Side-chain changes in a minibinder designed against Pirin

The starting design is an 84-residue minibinder, modeled with two strands and the end of a helix lying against its target, Pirin from Actinomycetes. The effects described here, like the structures, come from a predictive model and may not hold for real binding.

Target sequence: MPRPPPSKETTMSARTLSTVIELQTDQQGTLFSARGVRFQADLDPFLNVDLFEMTGPVFAPHPHAGFSAVTYLFDDSTTRFHNRDSLGDKSMIEPGGLHWTVAGSGIVHDEVVEDLGRIGHGAQIFVRLPATSELDQPYGMHFTPAELPMTDLAEGVQIRVVAGELFGTVSPVHEAAAVHVYDVVLAPGAAVELPVAASNRGFVMTVEGDGRVATEADSGTLGPAGLAVFEAGPGSLEITADSRGGRFLVGTGVPLNQPAFMLGGFCLSSEGRTRDAVSRYRSGEMHGLLTAP

Starting design: MLKLVYEKEGIELYKGGENALIVKNPSDNDLDYEEKVEVAKELVLKFYRENSDEDVTEEEIEEYAEDMVIGFPFIMFAYIEDFE

In silico complex, binder last:
Amino acid sequence: MPRPPPSKETTMSARTLSTVIELQTDQQGTLFSARGVRFQADLDPFLNVDLFEMTGPVFAPHPHAGFSAVTYLFDDSTTRFHNRDSLGDKSMIEPGGLHWTVAGSGIVHDEVVEDLGRIGHGAQIFVRLPATSELDQPYGMHFTPAELPMTDLAEGVQIRVVAGELFGTVSPVHEAAAVHVYDVVLAPGAAVELPVAASNRGFVMTVEGDGRVATEADSGTLGPAGLAVFEAGPGSLEITADSRGGRFLVGTGVPLNQPAFMLGGFCLSSEGRTRDAVSRYRSGEMHGLLTAP
Amino acid sequence: MLKLVYEKEGIELYKGGENALIVKNPSDNDLDYEEKVEVAKELVLKFYRENSDEDVTEEEIEEYAEDMVIGFPFIMFAYIEDFE
Repeated sequence: MPRPPPSKETTMSARTLSTVIELQTDQQGTLFSARGVRFQADLDPFLNVDLFEMTGPVFAPHPHAGFSAVTYLFDDSTTRFHNRDSLGDKSMIEPGGLHWTVAGSGIVHDEVVEDLGRIGHGAQIFVRLPATSELDQPYGMHFTPAELPMTDLAEGVQIRVVAGELFGTVSPVHEAAAVHVYDVVLAPGAAVELPVAASNRGFVMTVEGDGRVATEADSGTLGPAGLAVFEAGPGSLEITADSRGGRFLVGTGVPLNQPAFMLGGFCLSSEGRTRDAVSRYRSGEMHGLLTAP
Repeated sequence: MLKLVYEKEGIELYKGGENALIVKNPSDNDLDYEEKVEVAKELVLKFYRENSDEDVTEEEIEEYAEDMVIGFPFIMFAYIEDFE
């Protein structure tokens, strides 16, 4: 019997940077500013990330479906946020803490600055849900800063593991999140090398300061409003702060590679599902009683 | 890069890339929330009327505009290709 031919060796290209840009900060009146990706790059499995500052009420209660909506306050915030939703949540998001809403089939929520005129400095992170679970019942998780673990990697390197794990430090955020999120604080000139699974892609956003991001194949400058997107492939990710130090938000995950049909506050894997979410919202099926502020 | 397309009463419509519309709500105007939603919808309707293929009906355009303003001002976008 002839020997079968040897199978072709499968190789993965070294991890690359697919996007390195400076984001524009949008001012919405005097009470809110944000910079966000907003279709300037594909962040699959993340739908969007906004870095914001908010000092007063700007938004009304609003719906989401098909993804997780995460509010994480950086620990330099000078106020807390009240979170309320159609499931009856009334939690308080503290500086360094978060609220994680798995919107699923649909939820209405809002988040309101507790101390008017004080600064909520944070990230709004949208993480897509797999098509197989995007219609599951909504739920939320709430964690204080004391419940979100810190790593002490080296002098000048502090990382809060907002979601997932890093170097054996495990966030309480559950498997359904399916991503890693790190809040990385670097002293002047400090650097960190982050392990990233070869199956994962993701982003680095400058929260404060500036620096540089590198993979084995590529490098890029992260200005004060920088975004870098890194692709799946072997190799770690290195982040270096400039002479003033820096703070960087890092997200990684396995891409879903599924269609996205977005309309309003909804993003699901088919047009029919997205239209159905609109119908559920308009018929009052997502409108639990939100108590007045 | 977002490109400004229309503006009315401080509400702005931007086109992002090939497939997205984004409405910004600079909040220092005299409009209340419901009035802001109506202005945003007007801008979205204008865009779809001017940019949709001829076989897209007025009813379809109106439905998309109504649906796009759900969740204003935080997330208001749709894939433009869904009309073409």

On the binder's third strand, A20 and I22 rest against target F39, and K24 forms a salt bridge with target D26. At the end of the second helix, E66 and D67 hold target R282 through a backbone hydrogen bond and a salt bridge. In the following loop, I70 nestles among target P63, F266, Y281 and R282, while P73 and F74 cover target F59. The fourth strand sets F77 against target F39 and M262. Each mutant is compared with the parent sequence, meaning the best design up to that point, and all mutations are in the binder.

The first mutant combines Y33F, E66V, D67E and F77Y, and appears in the model to impair binding. It has no reliable placement on the target. Lengthening D67 could disturb its salt bridge to target R282, and Y77 brings a hydroxyl to a nonpolar contact, but neither effect is isolated.

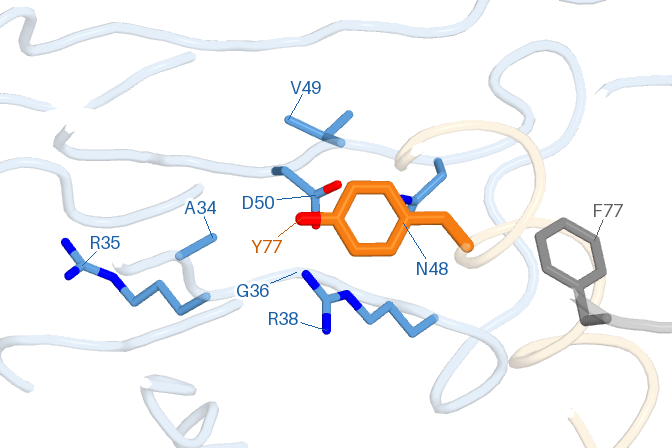
F77Y, overlaid on the parent's pose near target R38, N48 and D50, with the old side chain gray, the new one orange and target residues blue. Each close-up shows one of several predicted models, with close polar atoms joined by dashes; the discussion ignores those that don't recur across predictions.

The mutant with E66L, I70N, F74W and A78E is predicted to bind far more loosely than the parent sequence. Its position is uncertain, leaving only the old contacts as a guide. N70 would put a polar amide in a largely hydrophobic niche, and W74 would need more room beside target F59.

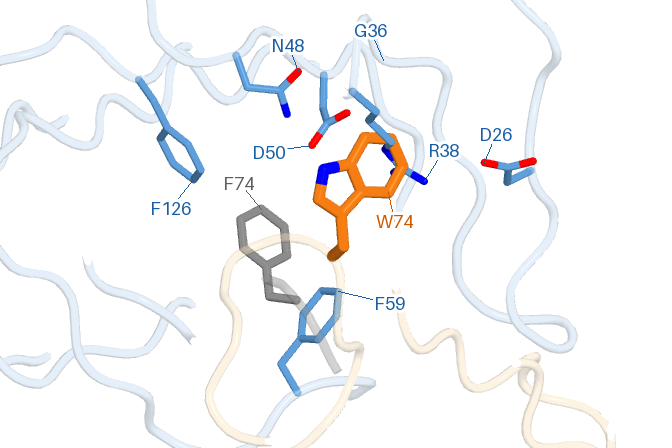
F74W, overlaid on the parent's pose near target D26, F59 and F126.

Predicted binding strength for M68L is level with the parent sequence. The methionine leans on target L263, whereas leucine only grazes target G264. The binder shifts and gains hydrogen bonds to target G29 and T30, which may offset the loss.

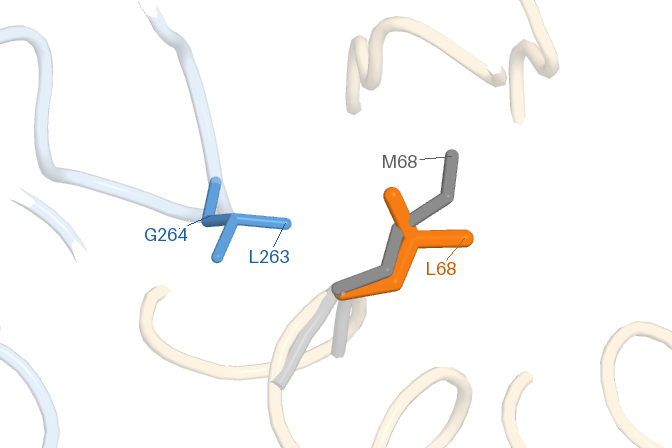
M68L beside target L263 and G264.

With A20W, I70M, I75V and A78W, the binder is expected to grip the target much worse. The model cannot settle on an arrangement. Two alanines facing target F39 and M262 become the largest amino acid, so crowding is plausible, although the altered isoleucines may also contribute.

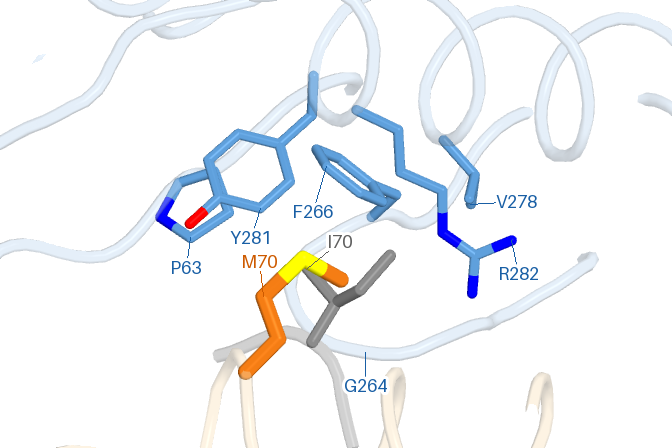
I70M among target P63, F266, Y281 and R282.

The expected effect of F77I is that binding gets neither stronger nor weaker. Isoleucine keeps the contact with target M262 and trades target F39 for R38. An aromatic ring therefore seems dispensable here.

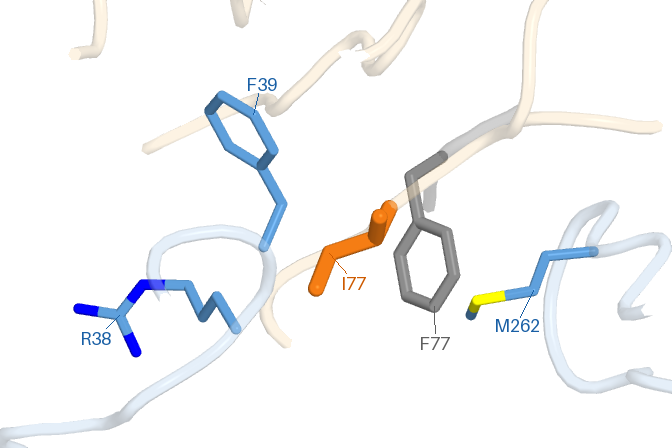
F77I with target R38, F39 and M262.

Modeled together, I22V, I75E, F77A and Y79D appear to leave binding about unchanged. In a shifted pose, V22 and A77 still reach target F39, but E75 gives up the isoleucine's contacts with target F126 and G265. Where Y79 only brushed target M262, D79 hydrogen-bonds to that residue's backbone through both its main chain and its side chain. These bonds may compensate for the lost hydrophobic surface.

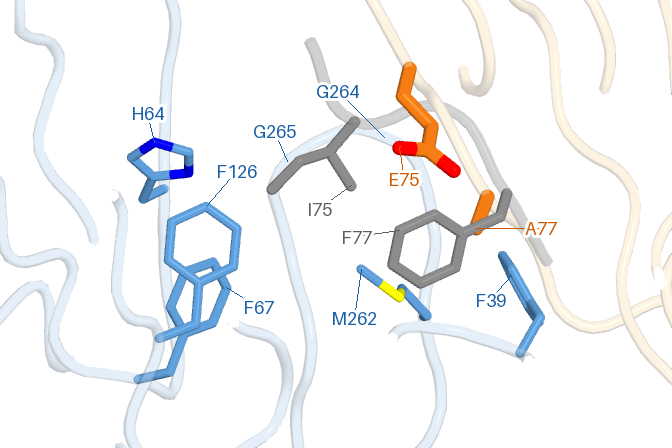
F77A and I75E near target F39, F126, M262 and G265.

The combination of P26E, D28P, Y33L and E66Y is predicted to be far looser on the target than the parent sequence. No dependable complex emerges. The first three positions made only glancing contacts, and E66 bonded through its backbone, so the contacts explain little. Moving a proline within the loop could change its shape.

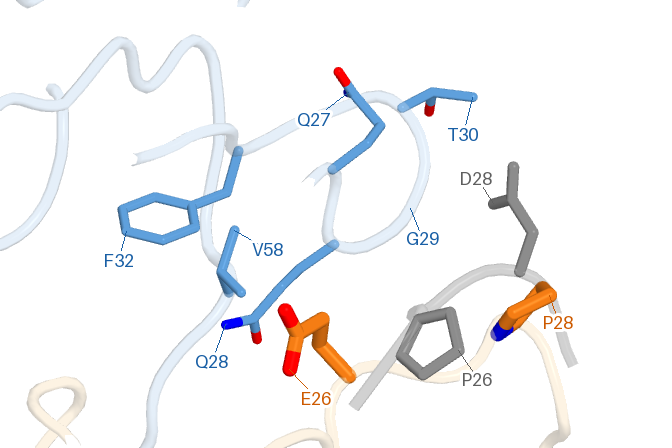
P26E and D28P, overlaid on the parent's pose beside target Q27, Q28 and G29.

Computed binding strength for L2F, S27Y, E66K and A78P is much lower than for the parent sequence. The binding mode is again unresolved. Proline removes a backbone hydrogen-bond donor from the fourth strand, and K66 brings positive charge near target R282. Either could be costly, as could the new aromatic rings.

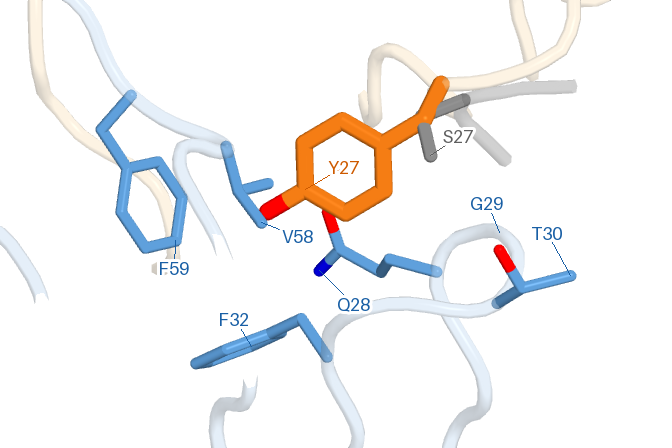
S27Y, overlaid on the parent's pose near target Q28, G29 and T30.

With I22V alone, the binder is predicted to grip about as well as before. Valine, one carbon smaller, lets go of target R38 but stays against target F39, suggesting that the former contact adds little.

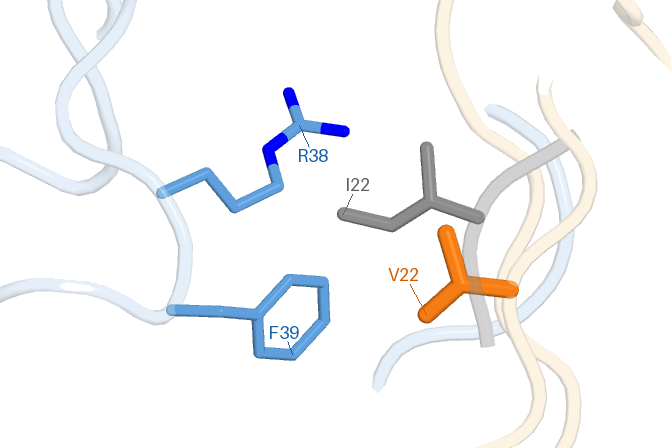
I22V next to target R38 and F39.

The predicted effect of N25F, D28V, I75R and Y79W is weaker binding. The model finds no convincing fit. R75 replaces a hydrophobic side chain that lay against target F126 with a long, charged one, while three lightly touching positions also change, so the cause remains open.

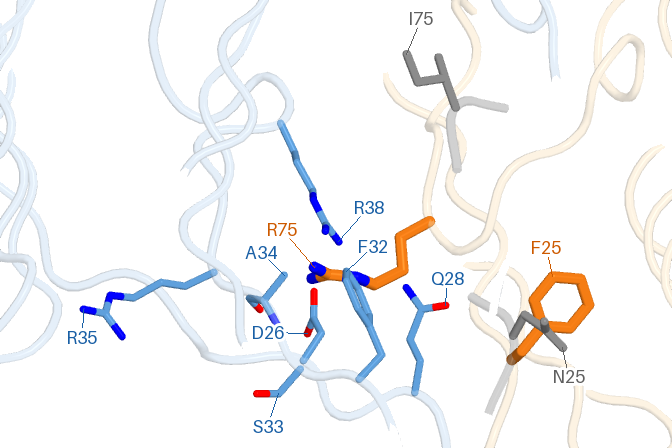
I75R and N25F, overlaid on the parent's pose near target Q28, F32 and R38.

Next comes D28P with I70E, Y79V and D82W, a set that appears to impair modeled binding. Its contacts cannot be assigned with confidence. Partly burying a carboxylate where I70 met target P63, F266 and Y281 would be expensive, even with target R282 nearby, and may account for some of the decline.

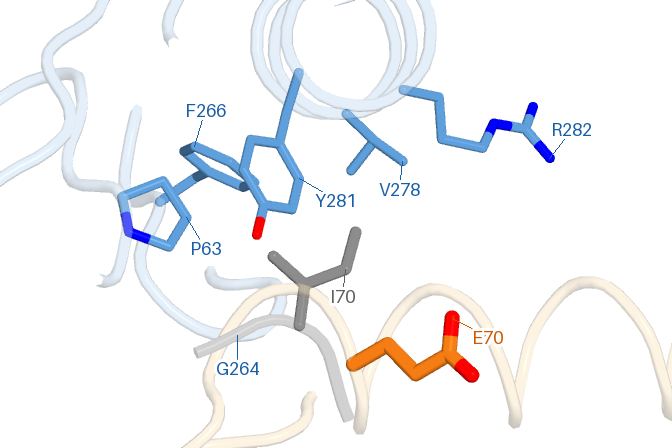
I70E among target P63, F266, Y281 and R282.

The N25L mutant is expected to be a looser binder than the parent sequence. The asparagine only skims target Q28, yet leucine leaves the whole complex poorly defined. So light a contact does not explain this, and the amide may instead help shape the end of the binder's strand.

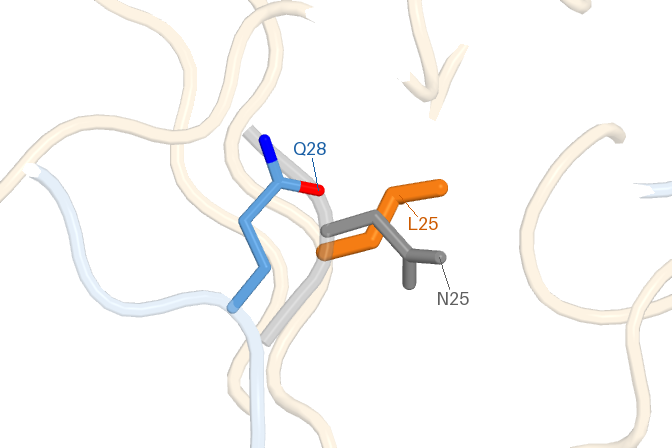
N25L, overlaid on the parent's pose beside target Q28.

Binding strength for A20V seems, in the model, level with the parent sequence. Valine meets target F39 as alanine did, so there appears to be room for modest growth. New contacts elsewhere, including a backbone hydrogen bond from binder F77 to target G264, bring no clear benefit.

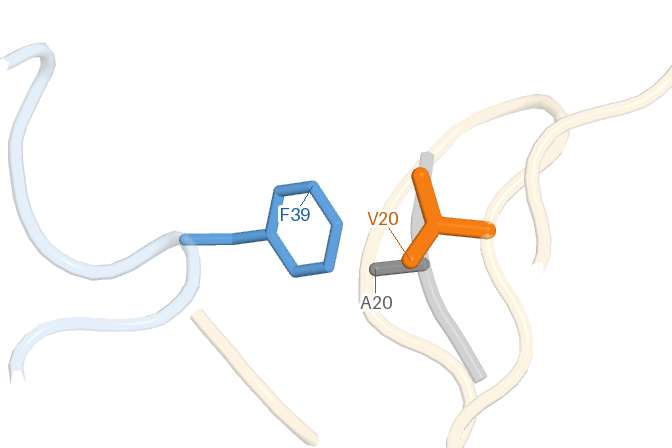
A20V against target F39.

With P26S, F77I, Y79N and E81P, the binder is predicted to grip the target far better, and this mutant becomes the parent sequence. N79 lies against target F261 and, unlike the tyrosine, hydrogen-bonds to the backbone of target M262 through both main chain and side chain. I77 retains target F39 and M262, P81 gains light contact with target F261, E271 and R275, and S26 loses the proline's faint contacts. As the pose shifts, binder M76 and A78 settle against target G264 and L263, while I70 loses a backbone bond to target G265. A better-seated fourth strand is a reasonable explanation, but no single mutation can be credited. F77I alone made no clear difference, and D79 formed similar bonds in a mutant with no net gain.

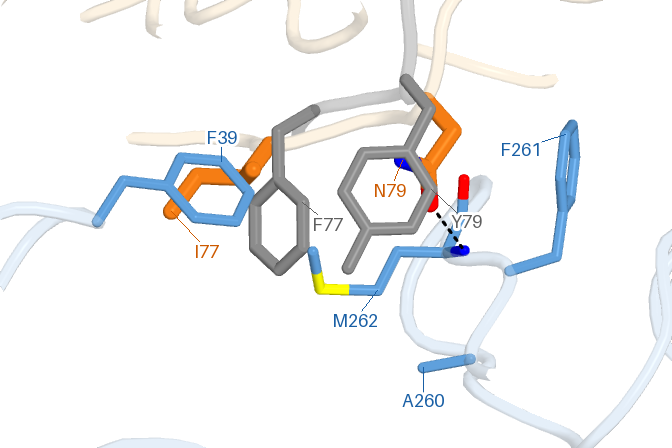
F77I and Y79N with target F39, F261 and M262.

The predicted effect of I70F on this new parent is much weaker binding. The ring keeps target P63 and Y281 and adds F266 and V278, but both position 70 and binder M76 lose touch with target G264. The larger side chain may prop the neighboring strand away from the target, so touching more residues need not mean fitting better.

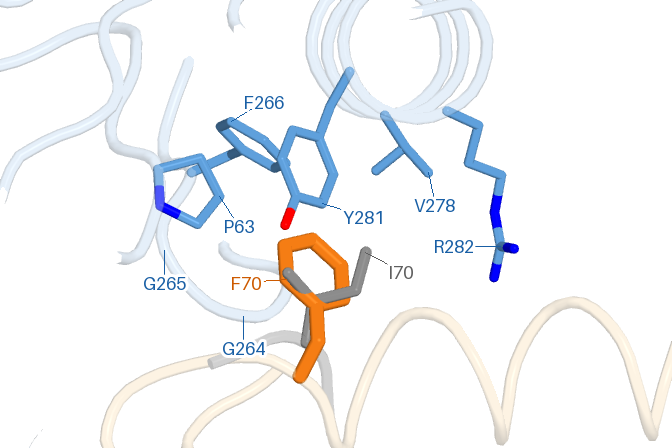
I70F among target P63, G264, F266, V278 and Y281.

When I70L, I75T, I77M and A78L are modeled together, they appear to impair binding severely. No trustworthy pose remains. The original residues met target P63, R38, M262 and L263, respectively. The replacements are mostly hydrophobic too, which suggests that shape matters along this stretch.

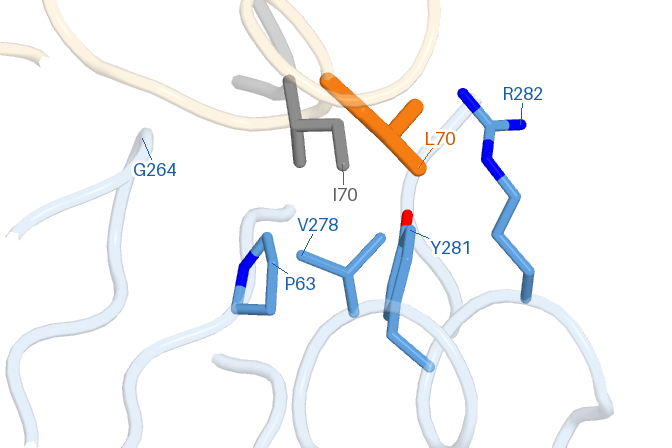
I70L near target P63, G264 and Y281.

The N29E mutant is predicted to bind more tightly than the parent sequence, and the mutation is kept. The asparagine had no consistent contact, and glutamate only brushes target G29. Nearby, however, binder S27 gains a backbone hydrogen bond to target G29, D30 moves against the same glycine, and K24 rests against target D26. The benefit thus seems indirect, perhaps through a better-positioned loop.

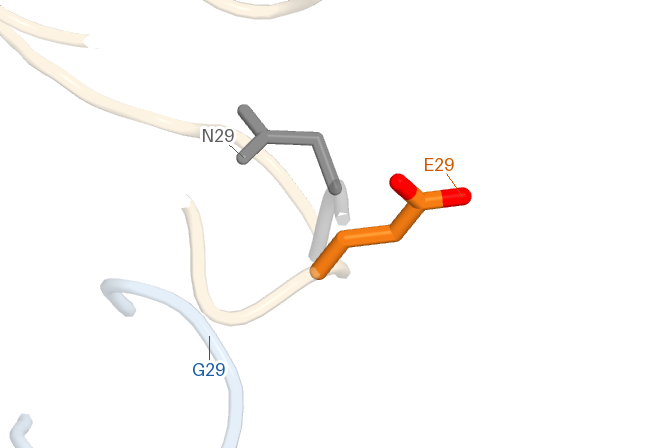
N29E beside target G29.

The best design overall carries P26S, N29E, F77I, Y79N and E81P. It is predicted to bind far better than the starting design, with a confidently modeled interface.

Final design: MLKLVYEKEGIELYKGGENALIVKNSSDEDLDYEEKVEVAKELVLKFYRENSDEDVTEEEIEEYAEDMVIGFPFIMIANIPDFE

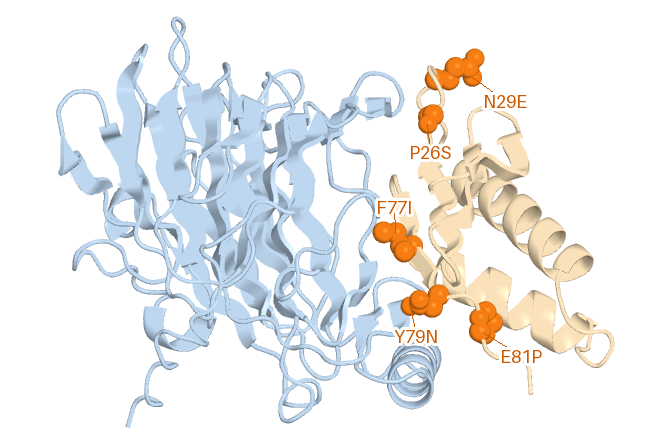
The final complex, with the target pale blue, the binder pale orange and side chains that differ from the start as orange spheres.

For this target, the predictions favor a binder strand running closely along target F261 to G264, with a hydrophobic residue such as isoleucine at binder position 77 and a small polar one such as asparagine at 79 that can bond to the backbone of target M262. They favor isoleucine at 70, against target P63 and Y281, and small to medium aliphatic residues at 20 and 22, against target F39. The best model also keeps binder P73 and F74 over target F59, salt bridges from K24 and D67 to target D26 and R282, and a polar loop whose S27 and D30 hydrogen-bond to target G29 and T30. The clearest changes to avoid are phenylalanine at 70 and leucine at 25, each predicted to weaken binding on its own. Tryptophan at 20 or 78, proline at 78 and polar residues at 70 are also suspect, though that evidence comes only from combined mutations.